# Editing a minibinder against a DUF6586 family protein

The surface covered by the binder was mostly helical, with a stretch of leucines bordered by charged and polar side chains and a short piece of loop. It belonged to a DUF6586 family protein from Marinobacter, of which the sequence shown may be a single domain.

Target sequence: MASQWYSLVSRKIYLARTLLVQLDEAESLPLQEALWQGAVELCLRSRQLLLVMVTRLYQDKRSEPGTLEEMRAQLGDNIPEIAEFDALANGTSNWWTHLDQLEYDQTRPPPAKKTVSDENIIAVAVANGPDRSAKALSRTLAELKHFIDTLEDRHSEW

Starting minibinder, 74 residues: SSEFSALLAAAAALIADALEKGSGSLSDSQKDLLKDIYEFLTEEAESGDISEDDKELLRIFKSMVDSYFKWDNS

The two are predicted to dock like this:
């Protein structure tokens, strides 16, 4: 039986994916931006709710960590899903780090100036920003959906 | 919540664009999407605290959707 948290996260992922499909047909820039922003916010919220979903597997008390660090503080380091999240967060290019880049990009004003010197590798990554294409976000959504489906299967058979 | 506001803004933009373009301007998939969003936002508004600005925009969004479907069916 699917959990109510799994159902909630799945619905947000569905809506985000559907907004991205409409983006390809959008003809005006304001509409394109609205669809993009809606999809990104739903993806970011879905990841946050995934943390809640996992936390509720291990605790009876209501707990809604907003970050991996808050989740770790509440559950400790011996939870398999925390190890999985750590691997994603410390990886180089995956759905988790893509969402990290999008989240950072959306919550900061553009830099006033850029210095391209000793920080060239890091500055180049920041200057290019996250991959903002609909295709990249669609891949991230598919990977996020696969992750929650695997998690639900792992815990629903008992 | 920020995702509620963003989804509402996106949906409102979709329907406002359709009203400007006229009857028959929404594909079947766009109509389905607007219905899904209509239901989702209604459920979220009933169960959560949303800003007064978002309550008013939601009312306007629903009115625009209702008007489009009435117009499109005539």
């Amino acid at each position: 039986m699917a959990s109510q948290w799994y159902s909630l996260v799945s619905r947000k992922i569905y809506l985000a994916r559907t907004l991205l499909v409409q983006l390809d047909e959008a003809e005006s820039l304001p509409l394109q931006e609205a669809l993009w922003q809606g999809a990104v916010e739903l993806c970011l919220r879905s990841r946050q709710l995934l943390l809640v979903m996992v936390t509720r597997l291990y605790q009876d008390k209501r707990s809604e960590p907003g970050t991996l660090e808050e989740m770790r503080a509440q559950l400790g380091d011996n939870i398999p899903e925390i190890a999985e999240f750590d691997a994603l967060a410390n990886g180089t290019s995956n759905w988790w780090t893509h969402l990290d880049q999008l989240e950072y990009d959306q919550t900061r004003p553009p830099p006033a100036k850029k210095t391209v010197s000793d920080e060239n590798i890091i500055a180049v990554a920041v200057a290019n920003g996250p991959d903002r294409s609909a295709k990249a976000l669609s891949r991230t959504l598919a990977e996020l959906k696969h992750f929650i489906d695997t998690l639900e299967d792992r815990h629903s058979e008992w | 919540s920020s995702e509620f506001s963003a989804l509402l803004a996106a949906a409102a933009a979709l329907i406002a664009d359709a009203l400007e373009k006229g009857s028959g301007s929404l594909s079947d998939s766009q109509k389905d999407l607007l219905k899904d969003i209509y239901e989702f936002l209604t459920e979220e508004a009933e169960s959560g605290d949303i800003s007064e600005d978002d309550k008013e925009l939601l009312r306007i969004f629903k009115s625009m959707v209702d008007s489009y479907f009435k117009w499109d069916n005539s």

All structures and outcomes described here were computational predictions, not experimental measurements. Each design was made from, and compared with, the best design up to that point, called the parent. Edits always refer to the binder. The first parent was the starting sequence, which could not be placed reliably on the target.

## Ala10Phe

The first design put a large aromatic ring in place of Ala10 on helix 1, which had no assignable contacts. The calculation disfavored it. The binder still lacked a dependable position, so there was no interface to explain the result.

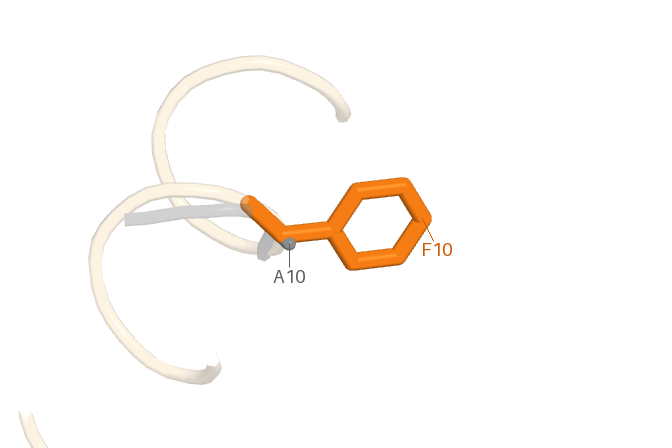
Ala10Phe, with the old binder laid onto the new pose and no target residue near enough to draw; close-ups show the old side chain in gray, the new one in orange and target residues in blue. Each close-up shows one of several predicted models, with close polar atoms joined by dashes; the text goes by what most predictions agree on, which may be fewer bonds.

## Asp36Gly

Asp36, on helix 2, likewise had no known partner when it was changed to glycine. Binding was predicted to weaken, and the placement remained uncertain. Glycine tends to destabilize helices, which may have contributed.

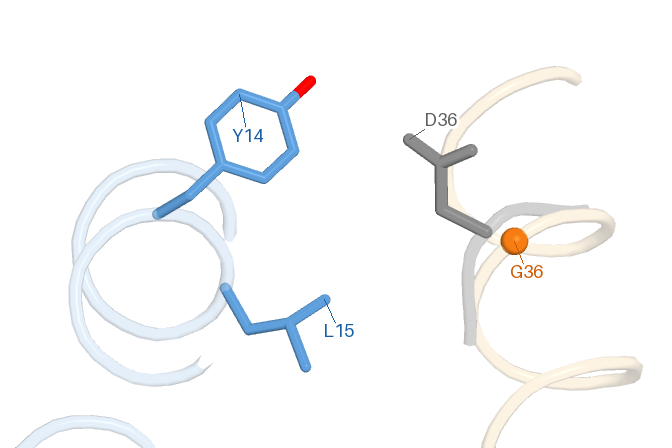
Asp36Gly, with target Tyr14 and Leu15.

## Phe40Tyr/Val65Arg

This design added a hydroxyl to Phe40 on helix 2 and replaced Val65 on helix 3 with arginine; neither had defined contacts. The pair was strongly favored by the calculation and became the parent.

The binder now had a well-defined position. Tyr40 lay against target Arg11, Lys12 and Leu15 and hydrogen-bonded to Lys12, while Arg65 made no lasting contact with the target. Tyrosine suits such a site because its ring can cover the hydrocarbon stems of basic side chains while its hydroxyl meets a charged tip. Arg65 could have acted through the binder's fold, however, so the credit belonged to the pair.

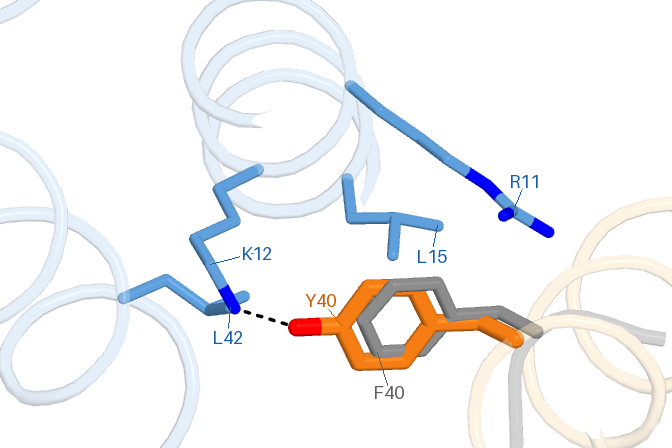
Phe40Tyr, with target Arg11, Lys12, Leu15 and Leu42.

## Leu14Ile

Leu14, on helix 1, rested against target Leu31 and Leu35 and was exchanged for its isomer. Predicted binding hardly changed, and the parent stayed. Ile14 kept Leu35 but lost Leu31, while target Leu19 traded binder Leu7 for binder Leu33. A differently branched hydrophobic group seemed acceptable here.

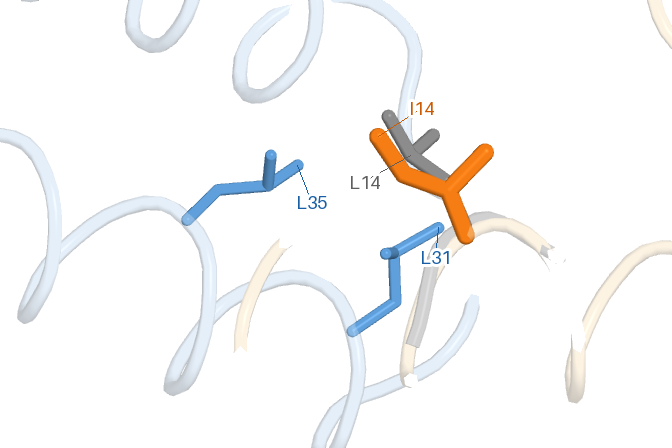
Leu14Ile, with target Leu31 and Leu35.

## Leu14Ala

The same leucine, with its contacts to target Leu31 and Leu35, was next trimmed to alanine. This was predicted to weaken binding greatly, and the binder no longer settled into a clear position. A methyl group was probably too short to reach the target's leucines.

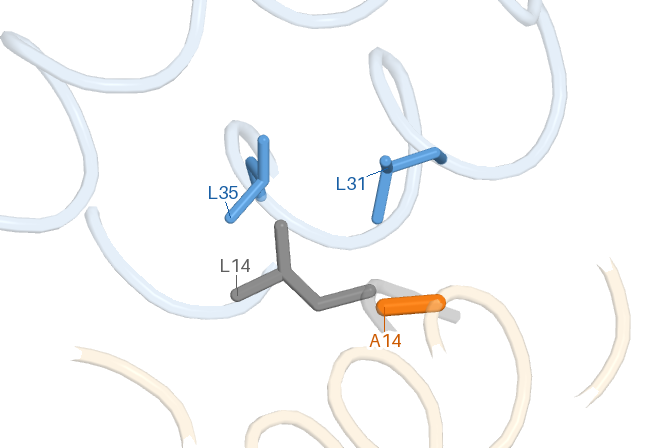
Leu14Ala, with target Leu31 and Leu35.

## Gln30Tyr/Tyr40Gln

Two helix 2 residues swapped identities. Gln30 had touched and hydrogen-bonded to target Gln22, and Tyr40 had covered target Arg11, Lys12 and Leu15. The calculation strongly disfavored the swap, which left the binding arrangement unresolved. Glutamine can form hydrogen bonds but lacks a broad ring, a plausible loss at position 40, although the bulk added at position 30 could also have been responsible.

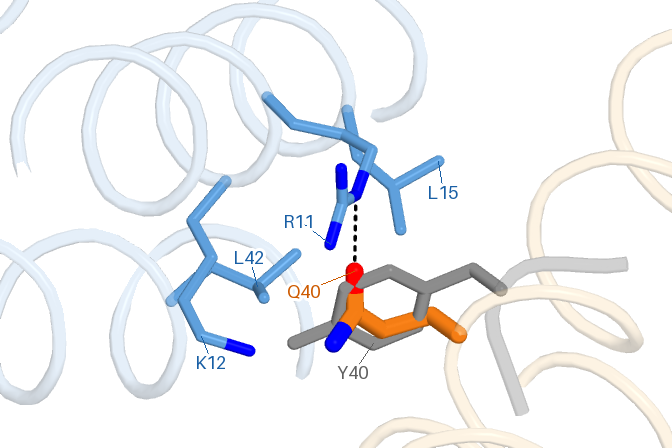
Tyr40Gln, with target Arg11, Lys12, Leu15 and Leu42.

## Glu43Phe

Glu43, on helix 2, formed a salt bridge with target Arg11 and was replaced by phenylalanine. The edit was predicted to strengthen binding and was carried forward.

Phe43 lay against that same arginine. An exposed salt bridge often earns little because water already solvates both charges, whereas a ring can bury an arginine's stem and flat end. The interface also shifted elsewhere: binder Ser29 took over from Gln30 in hydrogen-bonding to target Gln22, binder Leu7 moved from target Leu19 to Leu15, and binder Leu33 reached Leu19. The gain may therefore have been partly indirect.

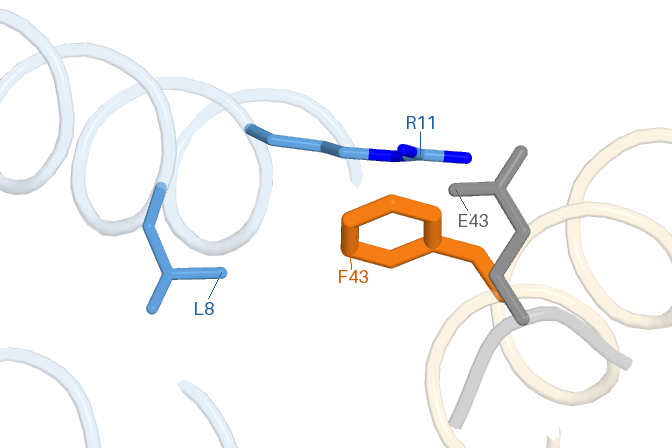
Glu43Phe, with target Leu8 and Arg11.

## Ile37Val

Ile37, on helix 2, only grazed target Leu15 and Leu19 before it was shortened to valine. The calculation disfavored the smaller residue. Val37 merely brushed Leu15, and among several rearrangements, Phe43 lost its contact with target Arg11. The isoleucine may have helped seat the helix despite touching the target so lightly.

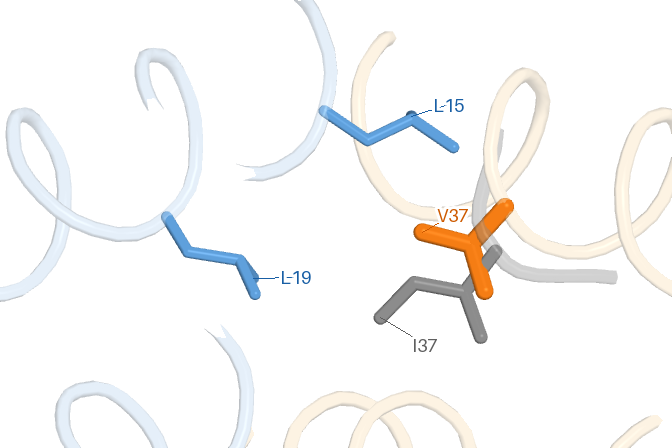
Ile37Val, with target Leu15 and Leu19.

## Ala13Tyr/Glu39Asp

Ala13, on helix 1, touched target Leu31, and Glu39, on helix 2, made glancing contact with target Arg11. With tyrosine and aspartate in their places, predicted binding fell sharply.

Tyr13 spread across target Pro30, Leu31 and Ala34, but binder Asp17 lost Leu31; Asp39 remained at the fringe of Arg11. Touching more of the target was evidently no guarantee of improvement. The ring may have crowded the interface, or aspartate may have weakened the helix, and this design could not separate the two.

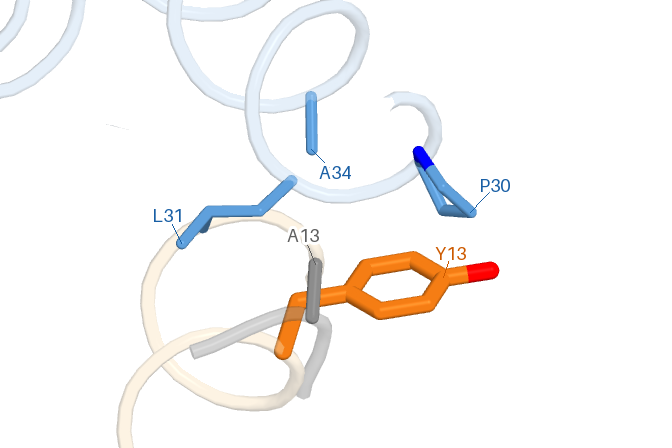
Ala13Tyr, with target Pro30, Leu31 and Ala34.

## Leu7Met

Leu7, on helix 1, sat against target Leu15 and Leu42. Methionine in its place was strongly disfavored by the calculation. Met7 touched the same leucines, but Tyr40 lost its packing against target Lys12 and Leu42. The longer, unbranched chain may have disturbed the tyrosine, which shared this patch.

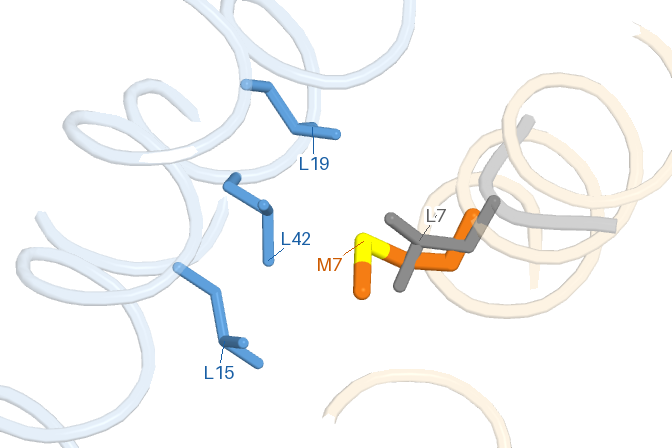
Leu7Met, with target Leu15, Leu19 and Leu42.

## Leu14Met

Methionine was also tried at Leu14, which in this parent touched target Leu31. The calculation was essentially indifferent, so leucine stayed. Met14 reached both Leu31 and Leu35. Taken with isoleucine and alanine, this suggested that the position needed hydrophobic bulk but no exact shape.

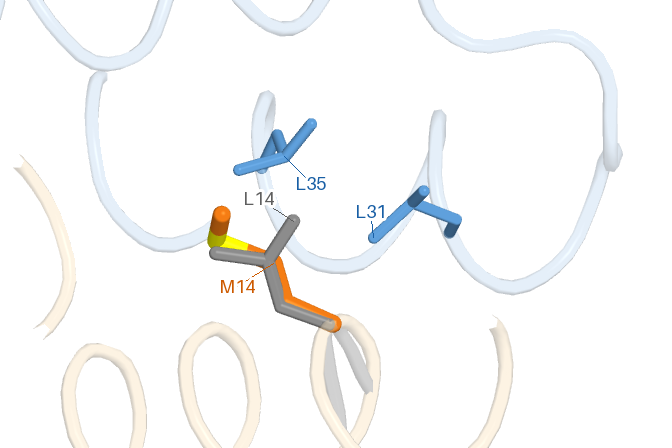
Leu14Met, with target Leu31 and Leu35.

## Leu7Gln

This design replaced Leu7, the neighbor of target Leu15 and Leu42, with polar glutamine. A large loss of binding was predicted, and no reliable placement emerged. Burying an amide among leucines probably cost hydration without offering hydrogen bonds in return. Since methionine also fared badly, shape seemed to matter here as well as hydrophobicity.

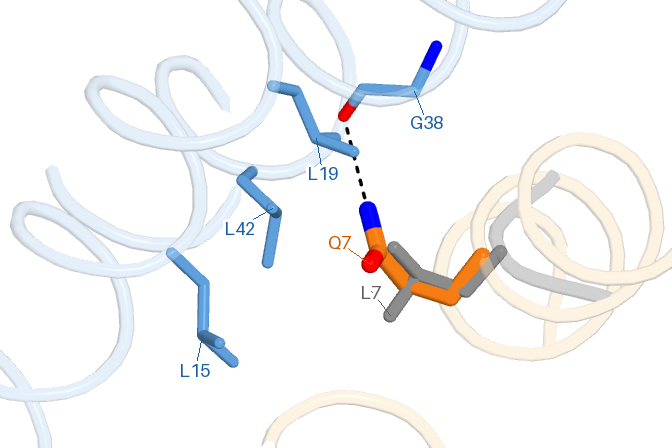
Leu7Gln, with target Leu15, Leu19, Gly38 and Leu42.

## Ala6Val/Ala13Ile

Two alanines on helix 1 were enlarged: Ala6, which touched target Gln37 and Glu41, and Ala13, which touched target Leu31. The calculation disfavored the pair heavily, and the binder lost its defined position. Both replacements branch near the backbone, which suits a helix less well than alanine does, and either might have held the helix away from the target.

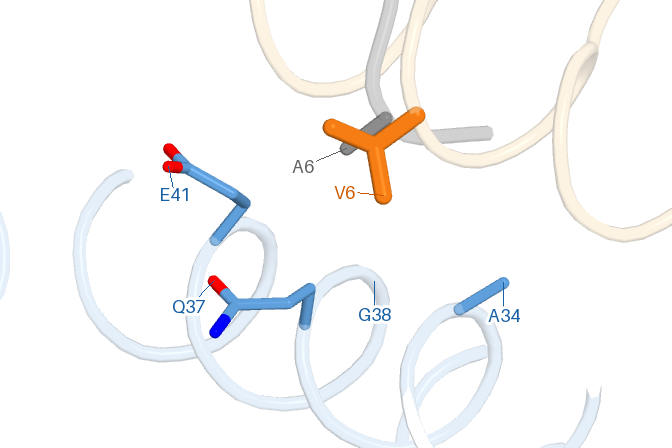
Ala6Val, with target Ala34, Gln37, Gly38 and Glu41.

## Asp36Leu/Tyr40Trp

Asp36 skimmed target Tyr14 and Leu15, while Tyr40 contacted target Arg11, Lys12, Leu15 and Leu42. Changing them to leucine and tryptophan was predicted to weaken binding severely, leaving no trustworthy model of the complex. Tryptophan is larger and lacks the hydroxyl suited to bonding with Lys12, but the loss of Asp36 could have mattered too.

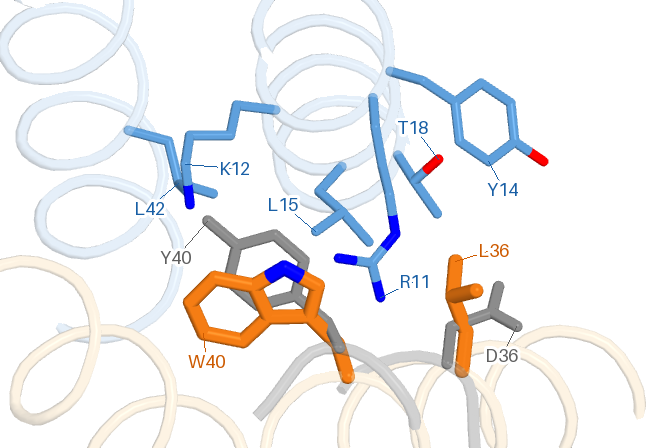
Tyr40Trp and Asp36Leu, with target Arg11, Lys12, Tyr14, Leu15, Thr18 and Leu42.

## Leu33Thr

Leu33, on helix 2, lay against target Thr18, Leu19 and Gln22 and was changed to threonine. Predicted binding stayed about level, and the edit was not kept.

Thr33 retained Thr18 and Gln22 and added a hydrogen bond to the latter. Binder Ile37 took up the contact with Leu19, and binder Asp17 bonded to target Ser28. At this partly polar site, the new interactions apparently offset the lost bulk.

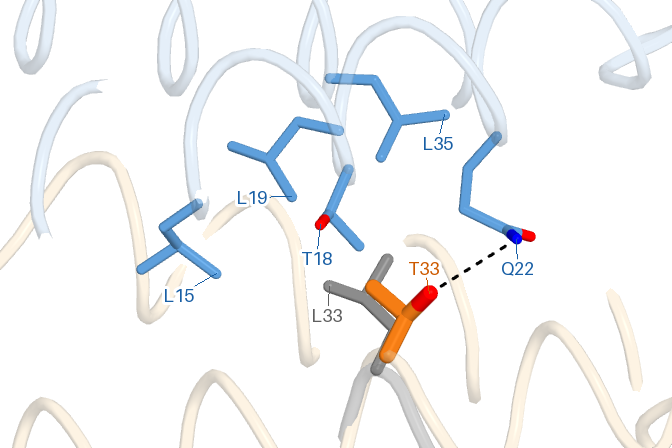
Leu33Thr, with target Leu15, Thr18, Leu19, Gln22 and Leu35.

## Ser2Arg

Ser2, at the start of helix 1, hydrogen-bonded to target Glu41 and was replaced by arginine. The calculation favored this design, which became the parent.

Arg2 lay along Glu41, formed a salt bridge with it and hydrogen-bonded to target Gln106. Its length and charge probably let it engage partners that serine could not span. Elsewhere, binder Phe43 also gained a contact with target Leu8.

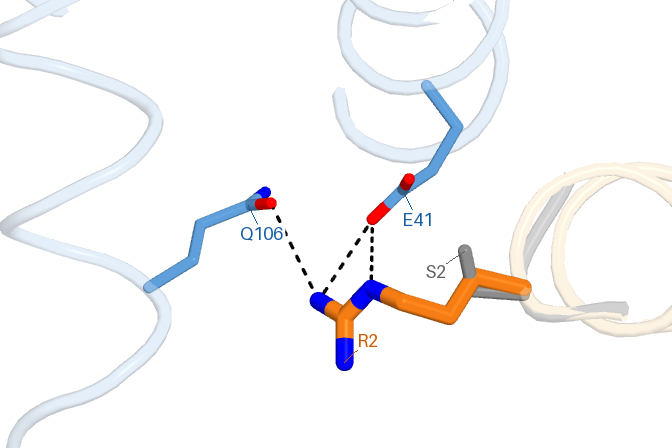
Ser2Arg, with target Glu41 and Gln106.

## Gln30Thr/Ser47Ala

On helix 2, Gln30 lightly touched target Gln22, and Ser47 had no persistent target contact. Their replacement by threonine and alanine was predicted to weaken binding. Thr30 hydrogen-bonded to Gln22 and Ala47 stayed clear of the target, but Arg2 lost its bond to target Gln106. This design alone could not show which edit was responsible.

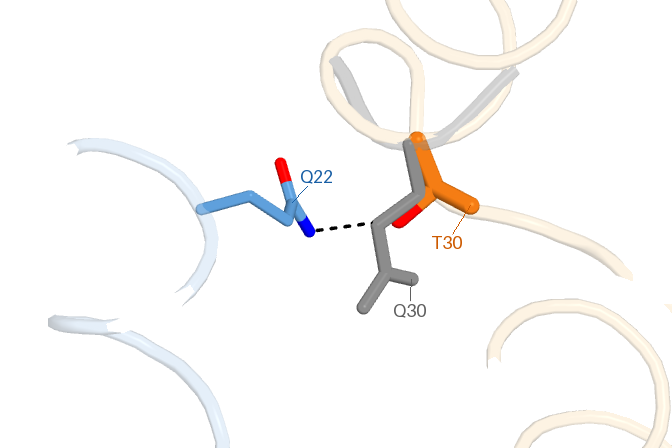
Gln30Thr, with target Gln22.

## Ser47Ala

Ser47, which had no regular partner on the target, was then changed to alanine by itself. The calculation registered no real difference, and the parent was retained. Ala47 also stayed off the interface, which probably explained the tolerance.

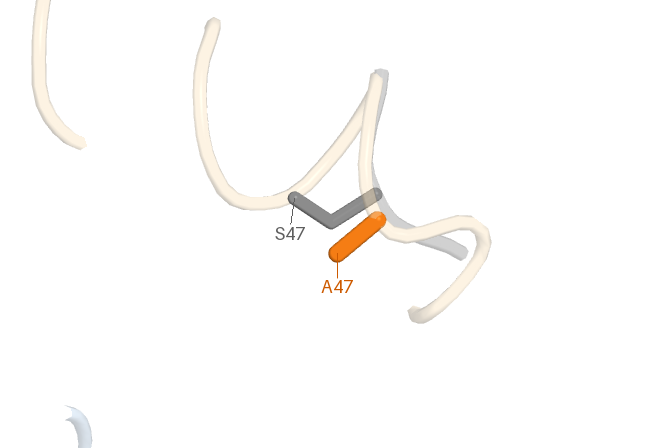
Ser47Ala, with no target residue near enough to draw.

## Gln30Thr

Gln30, at the edge of target Gln22, was changed to threonine alone. The edit was disfavored by the calculation, pointing to it as the costly half of the earlier pair. Thr30 again bonded to Gln22, and binder Leu14 gained target Leu35, so the contacts did not explain the loss. Threonine's poorer fit in helices was one possibility.

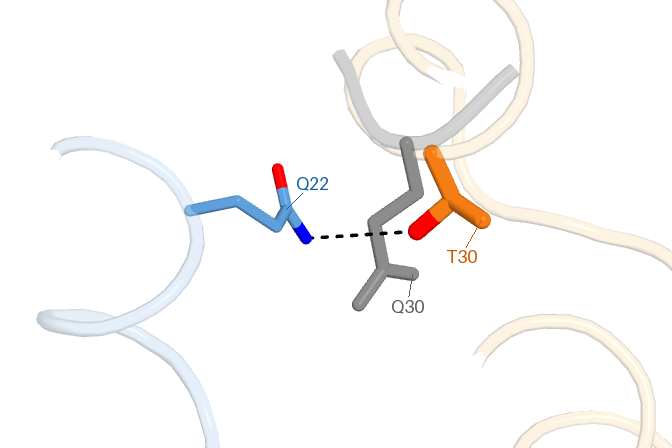
Gln30Thr, with target Gln22.

## The final design

The best design carried Ser2Arg/Phe40Tyr/Glu43Phe/Val65Arg. It was predicted to bind far better than the starting sequence, through a well-defined interface formed by helices 1 and 2.

Final sequence: SREFSALLAAAAALIADALEKGSGSLSDSQKDLLKDIYEYLTFEAESGDISEDDKELLRIFKSMRDSYFKWDNS

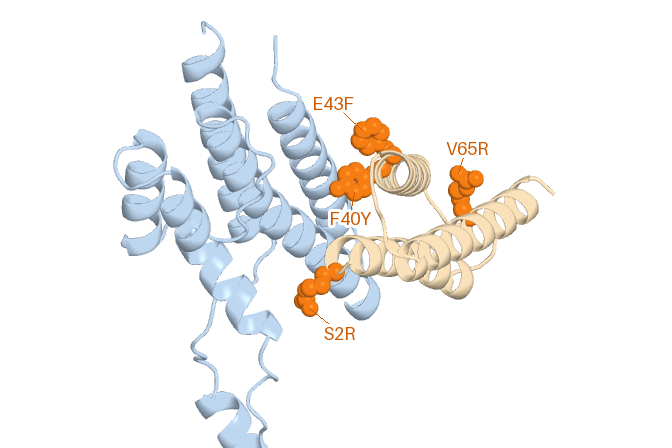
The whole final complex, with the target in pale blue, the binder in pale orange and side chains that differ from the start as orange spheres.

## What this target wants from a binder

The predictions favored hydrophobic cover for the target's leucines. Binder position 7 did best with leucine against target Leu15 and Leu42, while position 14 accepted leucine, isoleucine or methionine near target Leu31 and Leu35. Isoleucine was preferred to valine at position 37, and position 33 tolerated leucine or threonine.

Around target Leu8, Arg11 and Lys12, the calculation favored aromatic rings: Phe43 and Tyr40, though the tyrosine was never tested alone. It also favored a long, positive side chain at position 2, reaching target Glu41 and Gln106. The modelled interface further included salt bridges from binder Glu3 and Glu44 to target Lys12 and from binder Lys21 to target Glu27, none probed by an edit.

The predictions argued against methionine or glutamine at position 7, alanine at 14 and threonine at 30. Enlarging the alanines at 6 and 13 or replacing Tyr40 also looked risky, although that evidence came only from paired edits.